# Fitting a nanobody to a 4'-phosphopantetheinyl transferase

A site that mixes charged groups with nonpolar surface poses a chemical problem: a binder must cover the greasy parts without stripping water from charges it cannot pair. The site examined here, on a 4'-phosphopantetheinyl transferase from Bacteroidota, presented basic, acidic and aromatic side chains to a nanobody (VHH). All structures and binding effects described below were predicted by computation, and none was measured.

Target sequence: MIQNTKREVFFRTLEILIKDFNCRDEYDDLGVKFYKIELSNFQKLAPSLMPFLSHSESNRANRFHFVKDKNTFVICRTVLKFLLAEQTGLDIHNIFIESDSNKKPFLPSHPSVHFNISHATDYAIIAIAKSPVGVDIEYVNKEFNFEDILPTVFNKSEIDEVNTSGGHVTFYKLWTRKEAIVKAIGVGIDDNISEIISLDGCQNIPSEFLGPIKQLQVFSFKLNEDYFGAVAISETSKCPDKLLFYQIPNTFLFSKEA

Starting nanobody: EVKLVESGGGLVQPGGSLRLSCAASGFLVGDYNIGWYRQTPGKQRDLVADINDGGDTYYGDSVKGRFTISRDNTKNTVYLQMNSLKPEDTAVYYCARDDLYSDDDGAYWGQGTQVTVSS

Residues were numbered sequentially along each chain, without an antibody numbering scheme. Each mutant was built from and compared with the current lead, initially the starting nanobody.

## 1. Positions 104 and 106

Two CDR3 swaps, D to T at position 104 and G to E at position 106, left predicted affinity about the same and were not kept. Residue 104 remained peripheral, grazing target R60 instead of K103. Binder E106 rested against target K103, where glycine had made a backbone hydrogen bond, perhaps an even exchange.

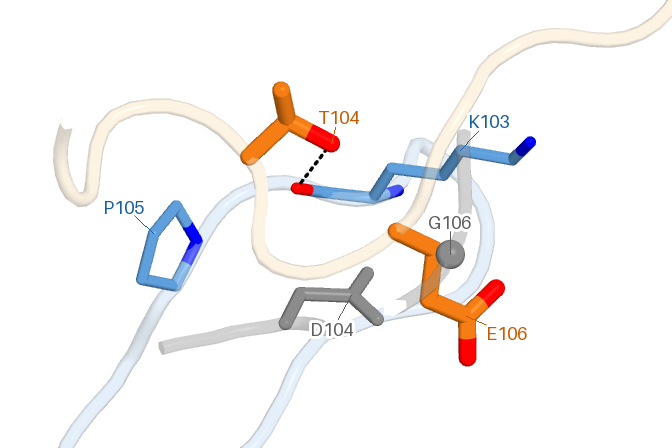
D to T at position 104 and G to E at position 106, with the old binder overlaid on the new pose, old side chains gray, new ones orange, and target K103 and P105 blue. These views use one predicted model apiece and draw its polar contacts as dashes; the description keeps to bonds found in a majority of the models.

## 2. Position 28

Swapping L to F at position 28, in CDR1, was predicted to be very harmful, and the current lead stood. The leucine had nestled against target F144, F171 and W175. The mutant could not be placed reliably, so crowding by the larger, rigid ring was only a possible explanation.

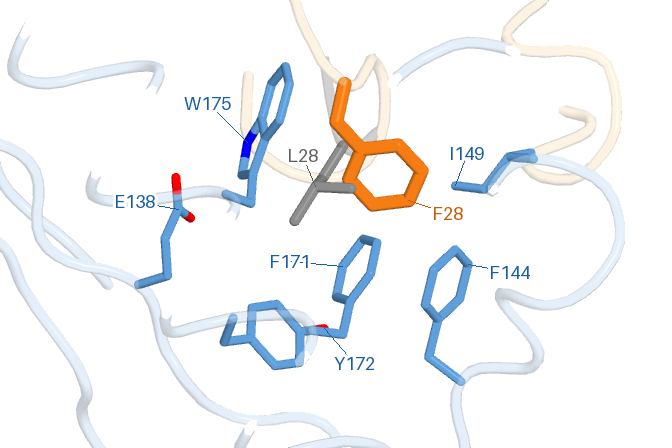
L to F at position 28, near target F144, F171 and W175.

## 3. Positions 103 and 104

With D to N at position 103 and D to E at position 104, predicted affinity increased, and this mutant became the current lead. Binder D103 had made a backbone hydrogen bond to target S99, whereas N103 bonded to target R77 and the backbone of I97. An amide can both donate and accept hydrogen bonds, which may have suited these partners. The longer E104 turned a glancing contact with target K103 into a salt bridge. Neither swap was tested alone.

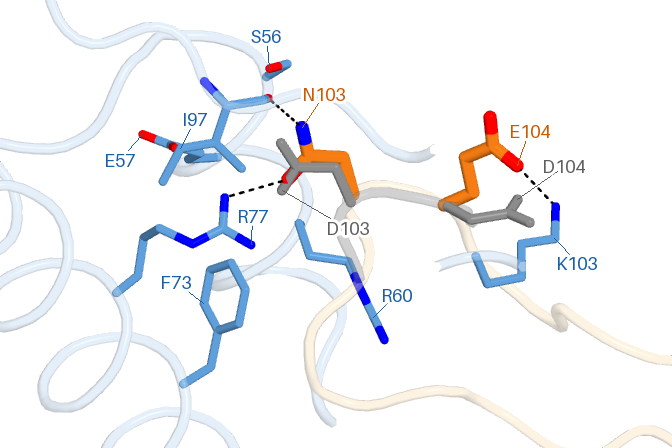
D to N at position 103 and D to E at position 104, near target R77, I97 and K103.

## 4. Positions 28 and 100

The mutant carrying L to I at position 28 and L to N at position 100 was inferior by the score and was dropped. Binder I28 still met target F171 and W175 and added F144. Binder N100 retained target H119 but gave up the leucine's contacts with F64 and T72. That lost packing was a plausible cause, although isoleucine's different shape may also have mattered.

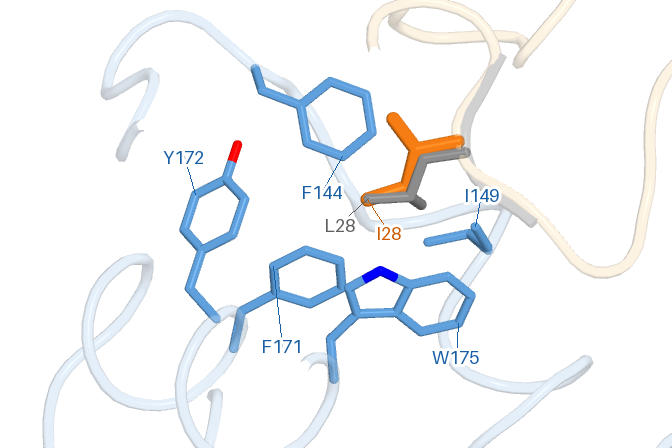
L to I at position 28, beside target F144, F171 and W175.

## 5. Positions 28 and 32

Together, L to D at position 28 and Y to M at position 32 were predicted to destabilize the complex greatly, and both were discarded. Binder L28 had lain against target F171 and W175, while binder Y32 had no consistent partner. No dependable pose emerged for the mutant, but placing a carboxylate among aromatic rings would probably carry a large desolvation cost.

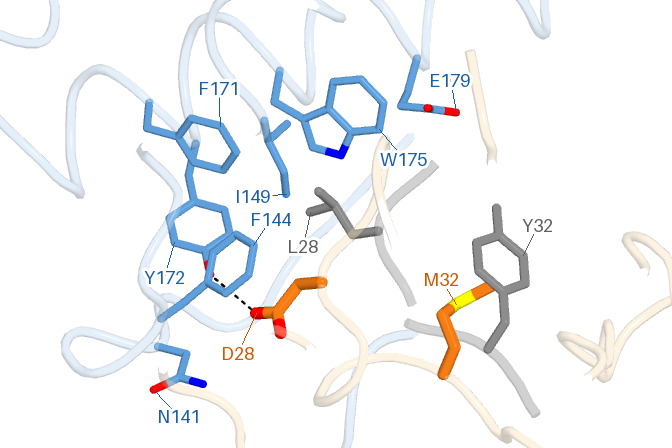
L to D at position 28 and Y to M at position 32, near target F171, W175 and E179.

## 6. Position 56

In CDR2, D to F at position 56 was predicted to be harmless but no improvement, so the aspartate stayed. Both side chains leaned on target F66. Offering that ring an aromatic neighbour brought no new partner and apparently little benefit.

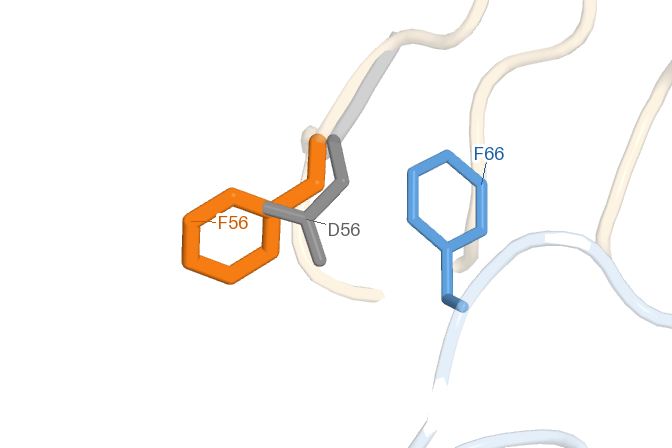
D to F at position 56, beside target F66.

## 7. Positions 31 and 58

Combining D to A at position 31 with Y to F at position 58 gave a mutant roughly level by the score, and it was not adopted. Alanine removed a negative charge near target E138 but scarcely reached that residue. Binder F58 covered target H65 and F66 as tyrosine had, suggesting that the hydroxyl was dispensable. Packing on target I149 and T72 was lost elsewhere.

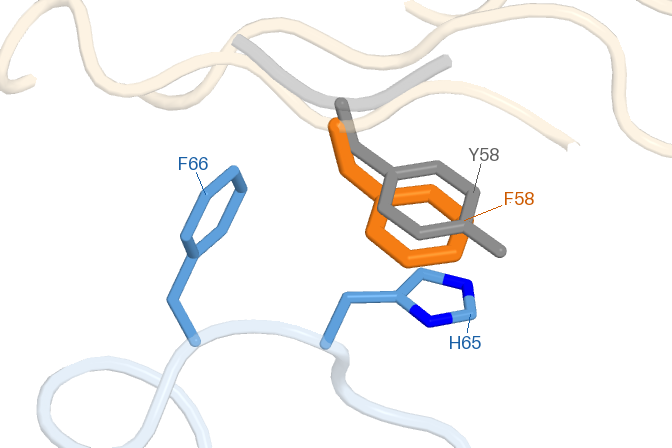
Y to F at position 58, against target H65 and F66.

## 8. Position 31

The single swap of D to F at position 31 was predicted to stabilize the complex and entered the current lead. Where aspartate had faced the like charge of target E138, phenylalanine packed against E138, F144, F171, Y172 and W175. Nearby, binder L28 gained target V153, and binder Y32 formed a hydrogen bond to target E179. Since the alanine mutant had removed the same charge without net benefit, filling this aromatic patch probably mattered more than relieving repulsion.

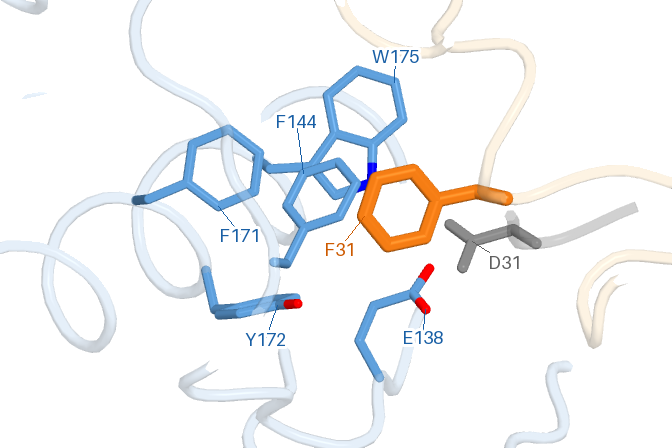
D to F at position 31, among target E138, F144, F171, Y172 and W175.

## 9. Positions 27 and 28

Predicted affinity decreased sharply with F to L at position 27 and L to N at position 28, and neither was retained. Binder F27 had only skimmed the target, and L27 found no lasting contact. Binder L28 had touched target I149, T152, V153, F171 and W175, of which N28 kept only I149. A polar amide seemed poorly suited to this largely nonpolar surface.

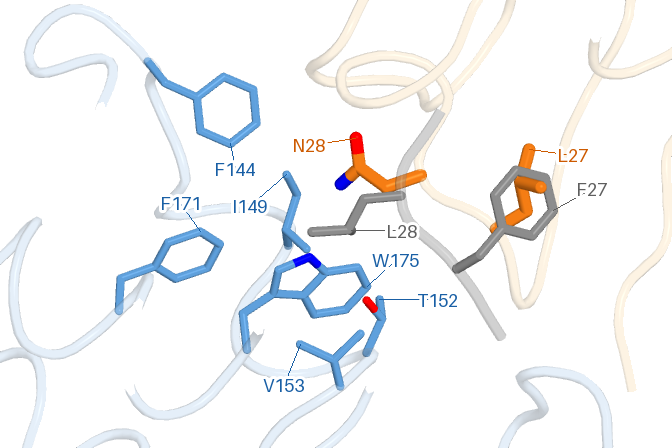
F to L at position 27 and L to N at position 28, near target I149, V153 and W175.

## 10. Positions 33 and 103

The mutant with N to I at position 33 and N to P at position 103 was expected to be a much weaker binder and was set aside. Binder I33 traded a hydrogen bond with target D69 for packing on F64. Binder P103 lay against target E98, S99 and P105 but lost the bonds to R63, R77 and I97. Proline cannot donate hydrogen bonds and restricts the backbone, and the new packing apparently did not compensate.

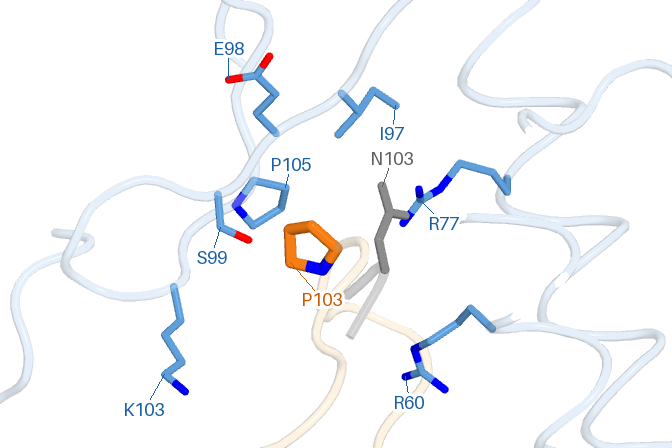
N to P at position 103, near target R77, I97, E98, S99 and P105.

## 11. Positions 50 and 104

Introducing D to M at position 50 and E to W at position 104 made the design far inferior by the score, leaving the current lead unchanged. Binder M50 met target F66 more fully than aspartate had. Binder E104, by now modelled with a backbone hydrogen bond to target R60, gave way to a ring against target N102, K103, K104 and G186. The pose shifted, and binder Y101 and N103 lost their bonds to target R77, possibly the price of accommodating tryptophan.

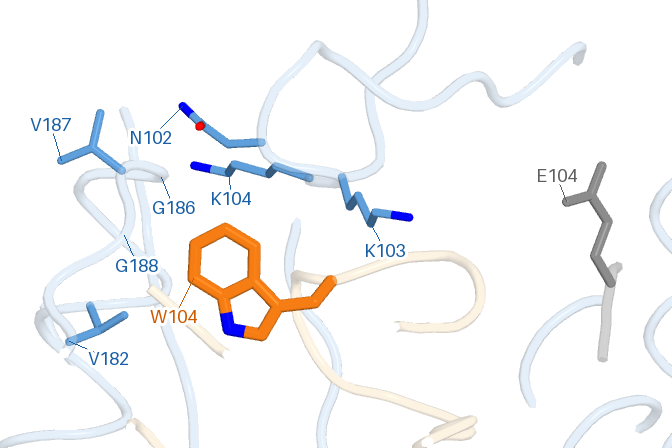
E to W at position 104, near target N102, K103, K104 and G186, with the old binder overlaid on the new pose.

## 12. Positions 101 and 107

The pair Y to L at position 101 and A to I at position 107 was predicted to be helpful and passed into the current lead. Binder L101 lost tyrosine's hydrogen bonds to target H119 but packed on T72, C76 and H119, while keeping I117, S118 and the backbone bond to R77. Binder I107 only brushed target R60 and K103, whereas alanine had rested on K103.

Elsewhere, binder E104 gained a salt bridge to target R63, binder D105 exchanged its bridge to target R60 for a hydrogen bond to S99, and binder N33 lost its bond to target D69. The gain could have come from either swap or from these wider adjustments.

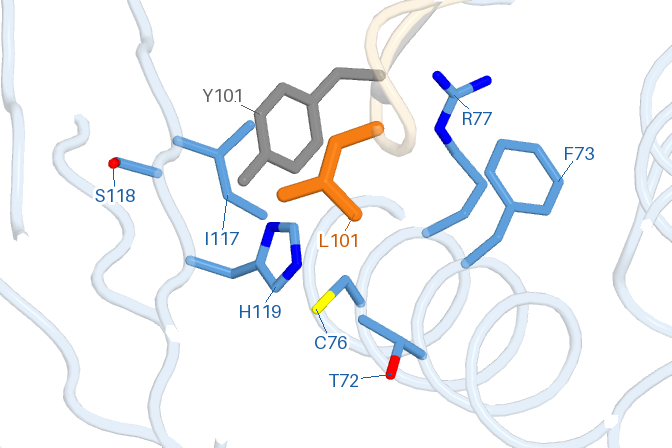
Y to L at position 101, among target T72, C76, R77, I117 and H119.

## 13. Positions 100 and 104

Predicted affinity decreased after swapping L to F at position 100 and E to P at position 104, so neither went forward. Binder F100 reached the same target residues as leucine, F64, D69, T72 and H119, but lacked the backbone bond to R60. Binder P104 sat against target S56, E57 and R60 and forfeited the salt bridge to R63. The polar losses may have outweighed the added packing.

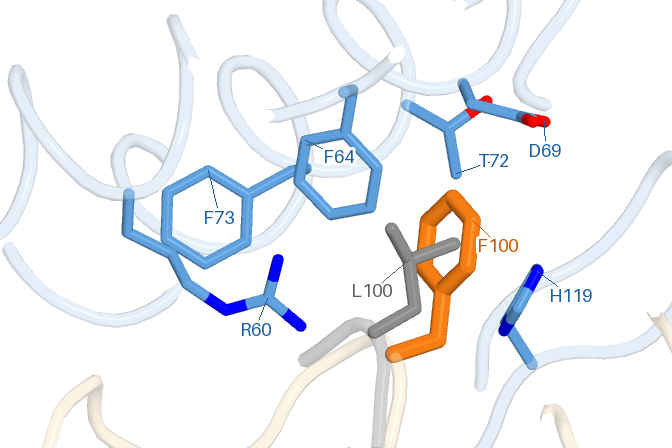
L to F at position 100, near target R60, F64, D69, T72 and H119.

## 14. Positions 28 and 104

Two proline swaps, L to P at position 28 and E to P at position 104, were predicted to destabilize the complex and were rejected. Binder P28 kept target I149 and W175 while exchanging V153 for F144. Binder P104 touched target R60 and again lacked the bridge to R63. This repeated loss cast suspicion on P104, though it was never tested alone.

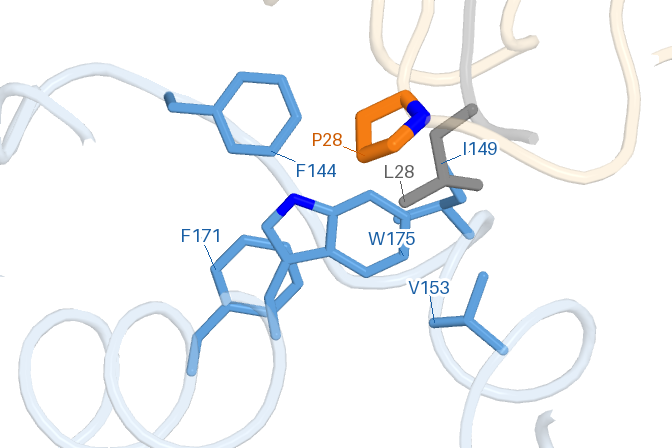
L to P at position 28, beside target F144, I149, V153 and W175.

## 15. Positions 101 and 103

A much weaker binder was expected from L to I at position 101 with N to F at position 103, and the current lead remained. Binder I101 kept most of leucine's packing but lost target T72 and the backbone bond to R77. Binder F103 made only glancing contacts in place of the hydrogen bonds to target R77 and I97. Releasing that arginine at both positions was a likely cause.

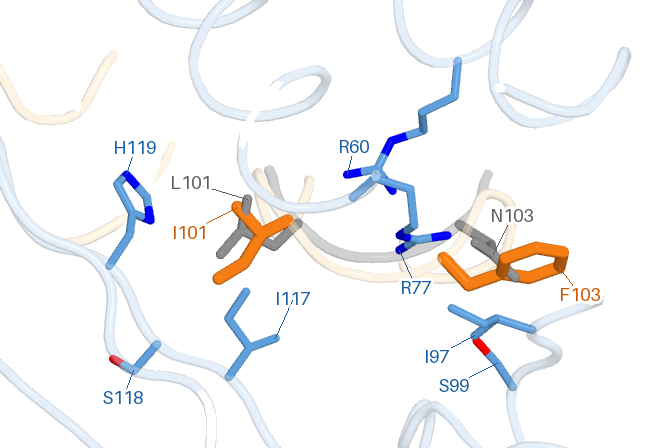
L to I at position 101 and N to F at position 103, near target R77, I97, I117 and H119.

## 16. Positions 101 and 102

Swapping L to N at position 101 and S to Q at position 102 was predicted to be harmless, with no gain to carry forward. Binder N101 retained only target I117 from leucine's packing but hydrogen-bonded to H119. Binder Q102 preserved serine's backbone bond to target R60 and added contact with P105. These gains may have balanced the losses.

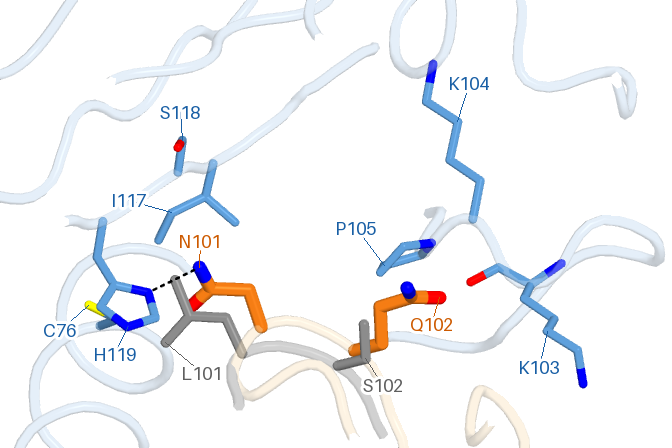
L to N at position 101 and S to Q at position 102, near target P105, I117 and H119.

## 17. Positions 50 and 104

The combination of D to T at position 50 and E to Y at position 104 was predicted to be very harmful and was not kept. Residue 50 stayed marginal, grazing target F66 instead of H65. Binder Y104 lost the salt bridge to target R63 and found no stable replacement. That loss probably contributed, but the contacts did not fully explain so large a decline.

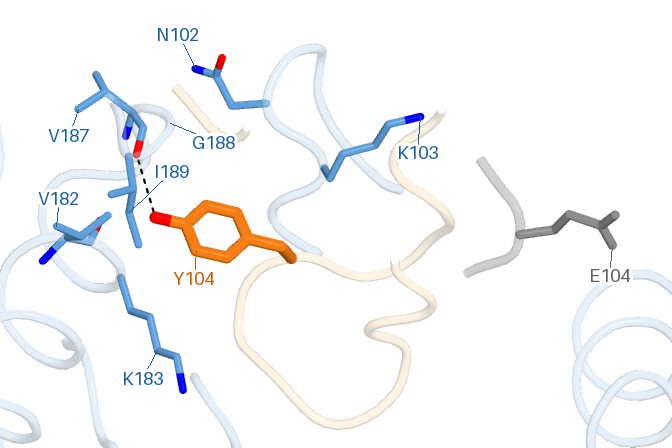
E to Y at position 104, with target N102, K103, V182 and I189 drawn and the old binder overlaid on the new pose.

## The resulting design and the preferences of the site

Mutant 12 was the best design overall and was far superior to the starting nanobody by the score. It carried F31, L101, N103, E104 and I107.

Final sequence: EVKLVESGGGLVQPGGSLRLSCAASGFLVGFYNIGWYRQTPGKQRDLVADINDGGDTYYGDSVKGRFTISRDNTKNTVYLQMNSLKPEDTAVYYCARDDLLSNEDGIYWGQGTQVTVSS

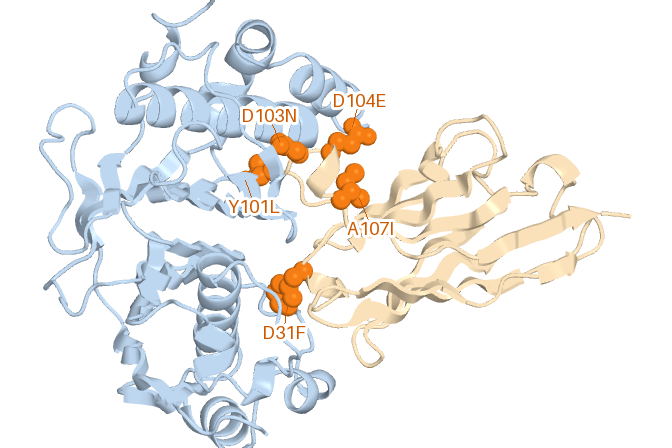
The whole final complex, with the target pale blue, the binder pale orange and side chains that differ from the start as orange spheres.

In CDR1, the predictions favored nonpolar side chains of particular shapes: phenylalanine at position 31 against target F144, F171, Y172 and W175, and leucine at position 28 against target I149, V153 and W175. Every mutant that replaced L28 fared worse, although only phenylalanine was tested alone. CDR2 appeared more permissive, accepting phenylalanine at position 56 or 58 beside target F66.

In CDR3, they favored leucines at positions 100 and 101 around target H119, an asparagine at 103 bonding to target R77 and I97, and a glutamate at 104 within reach of the target's basic residues. Binder D98 and the adjoining backbone held target R60. Position 101 also tolerated a hydrogen-bonding asparagine when paired with Q102.

The choices to avoid, inferred mostly from paired swaps, were aromatic or polar residues at position 28, asparagine or phenylalanine at 100, side chains unable to hydrogen-bond at 103, and proline or large rings at 104. Overall, the predictions favored filling the target's aromatic patch while preserving polar partners for its arginines.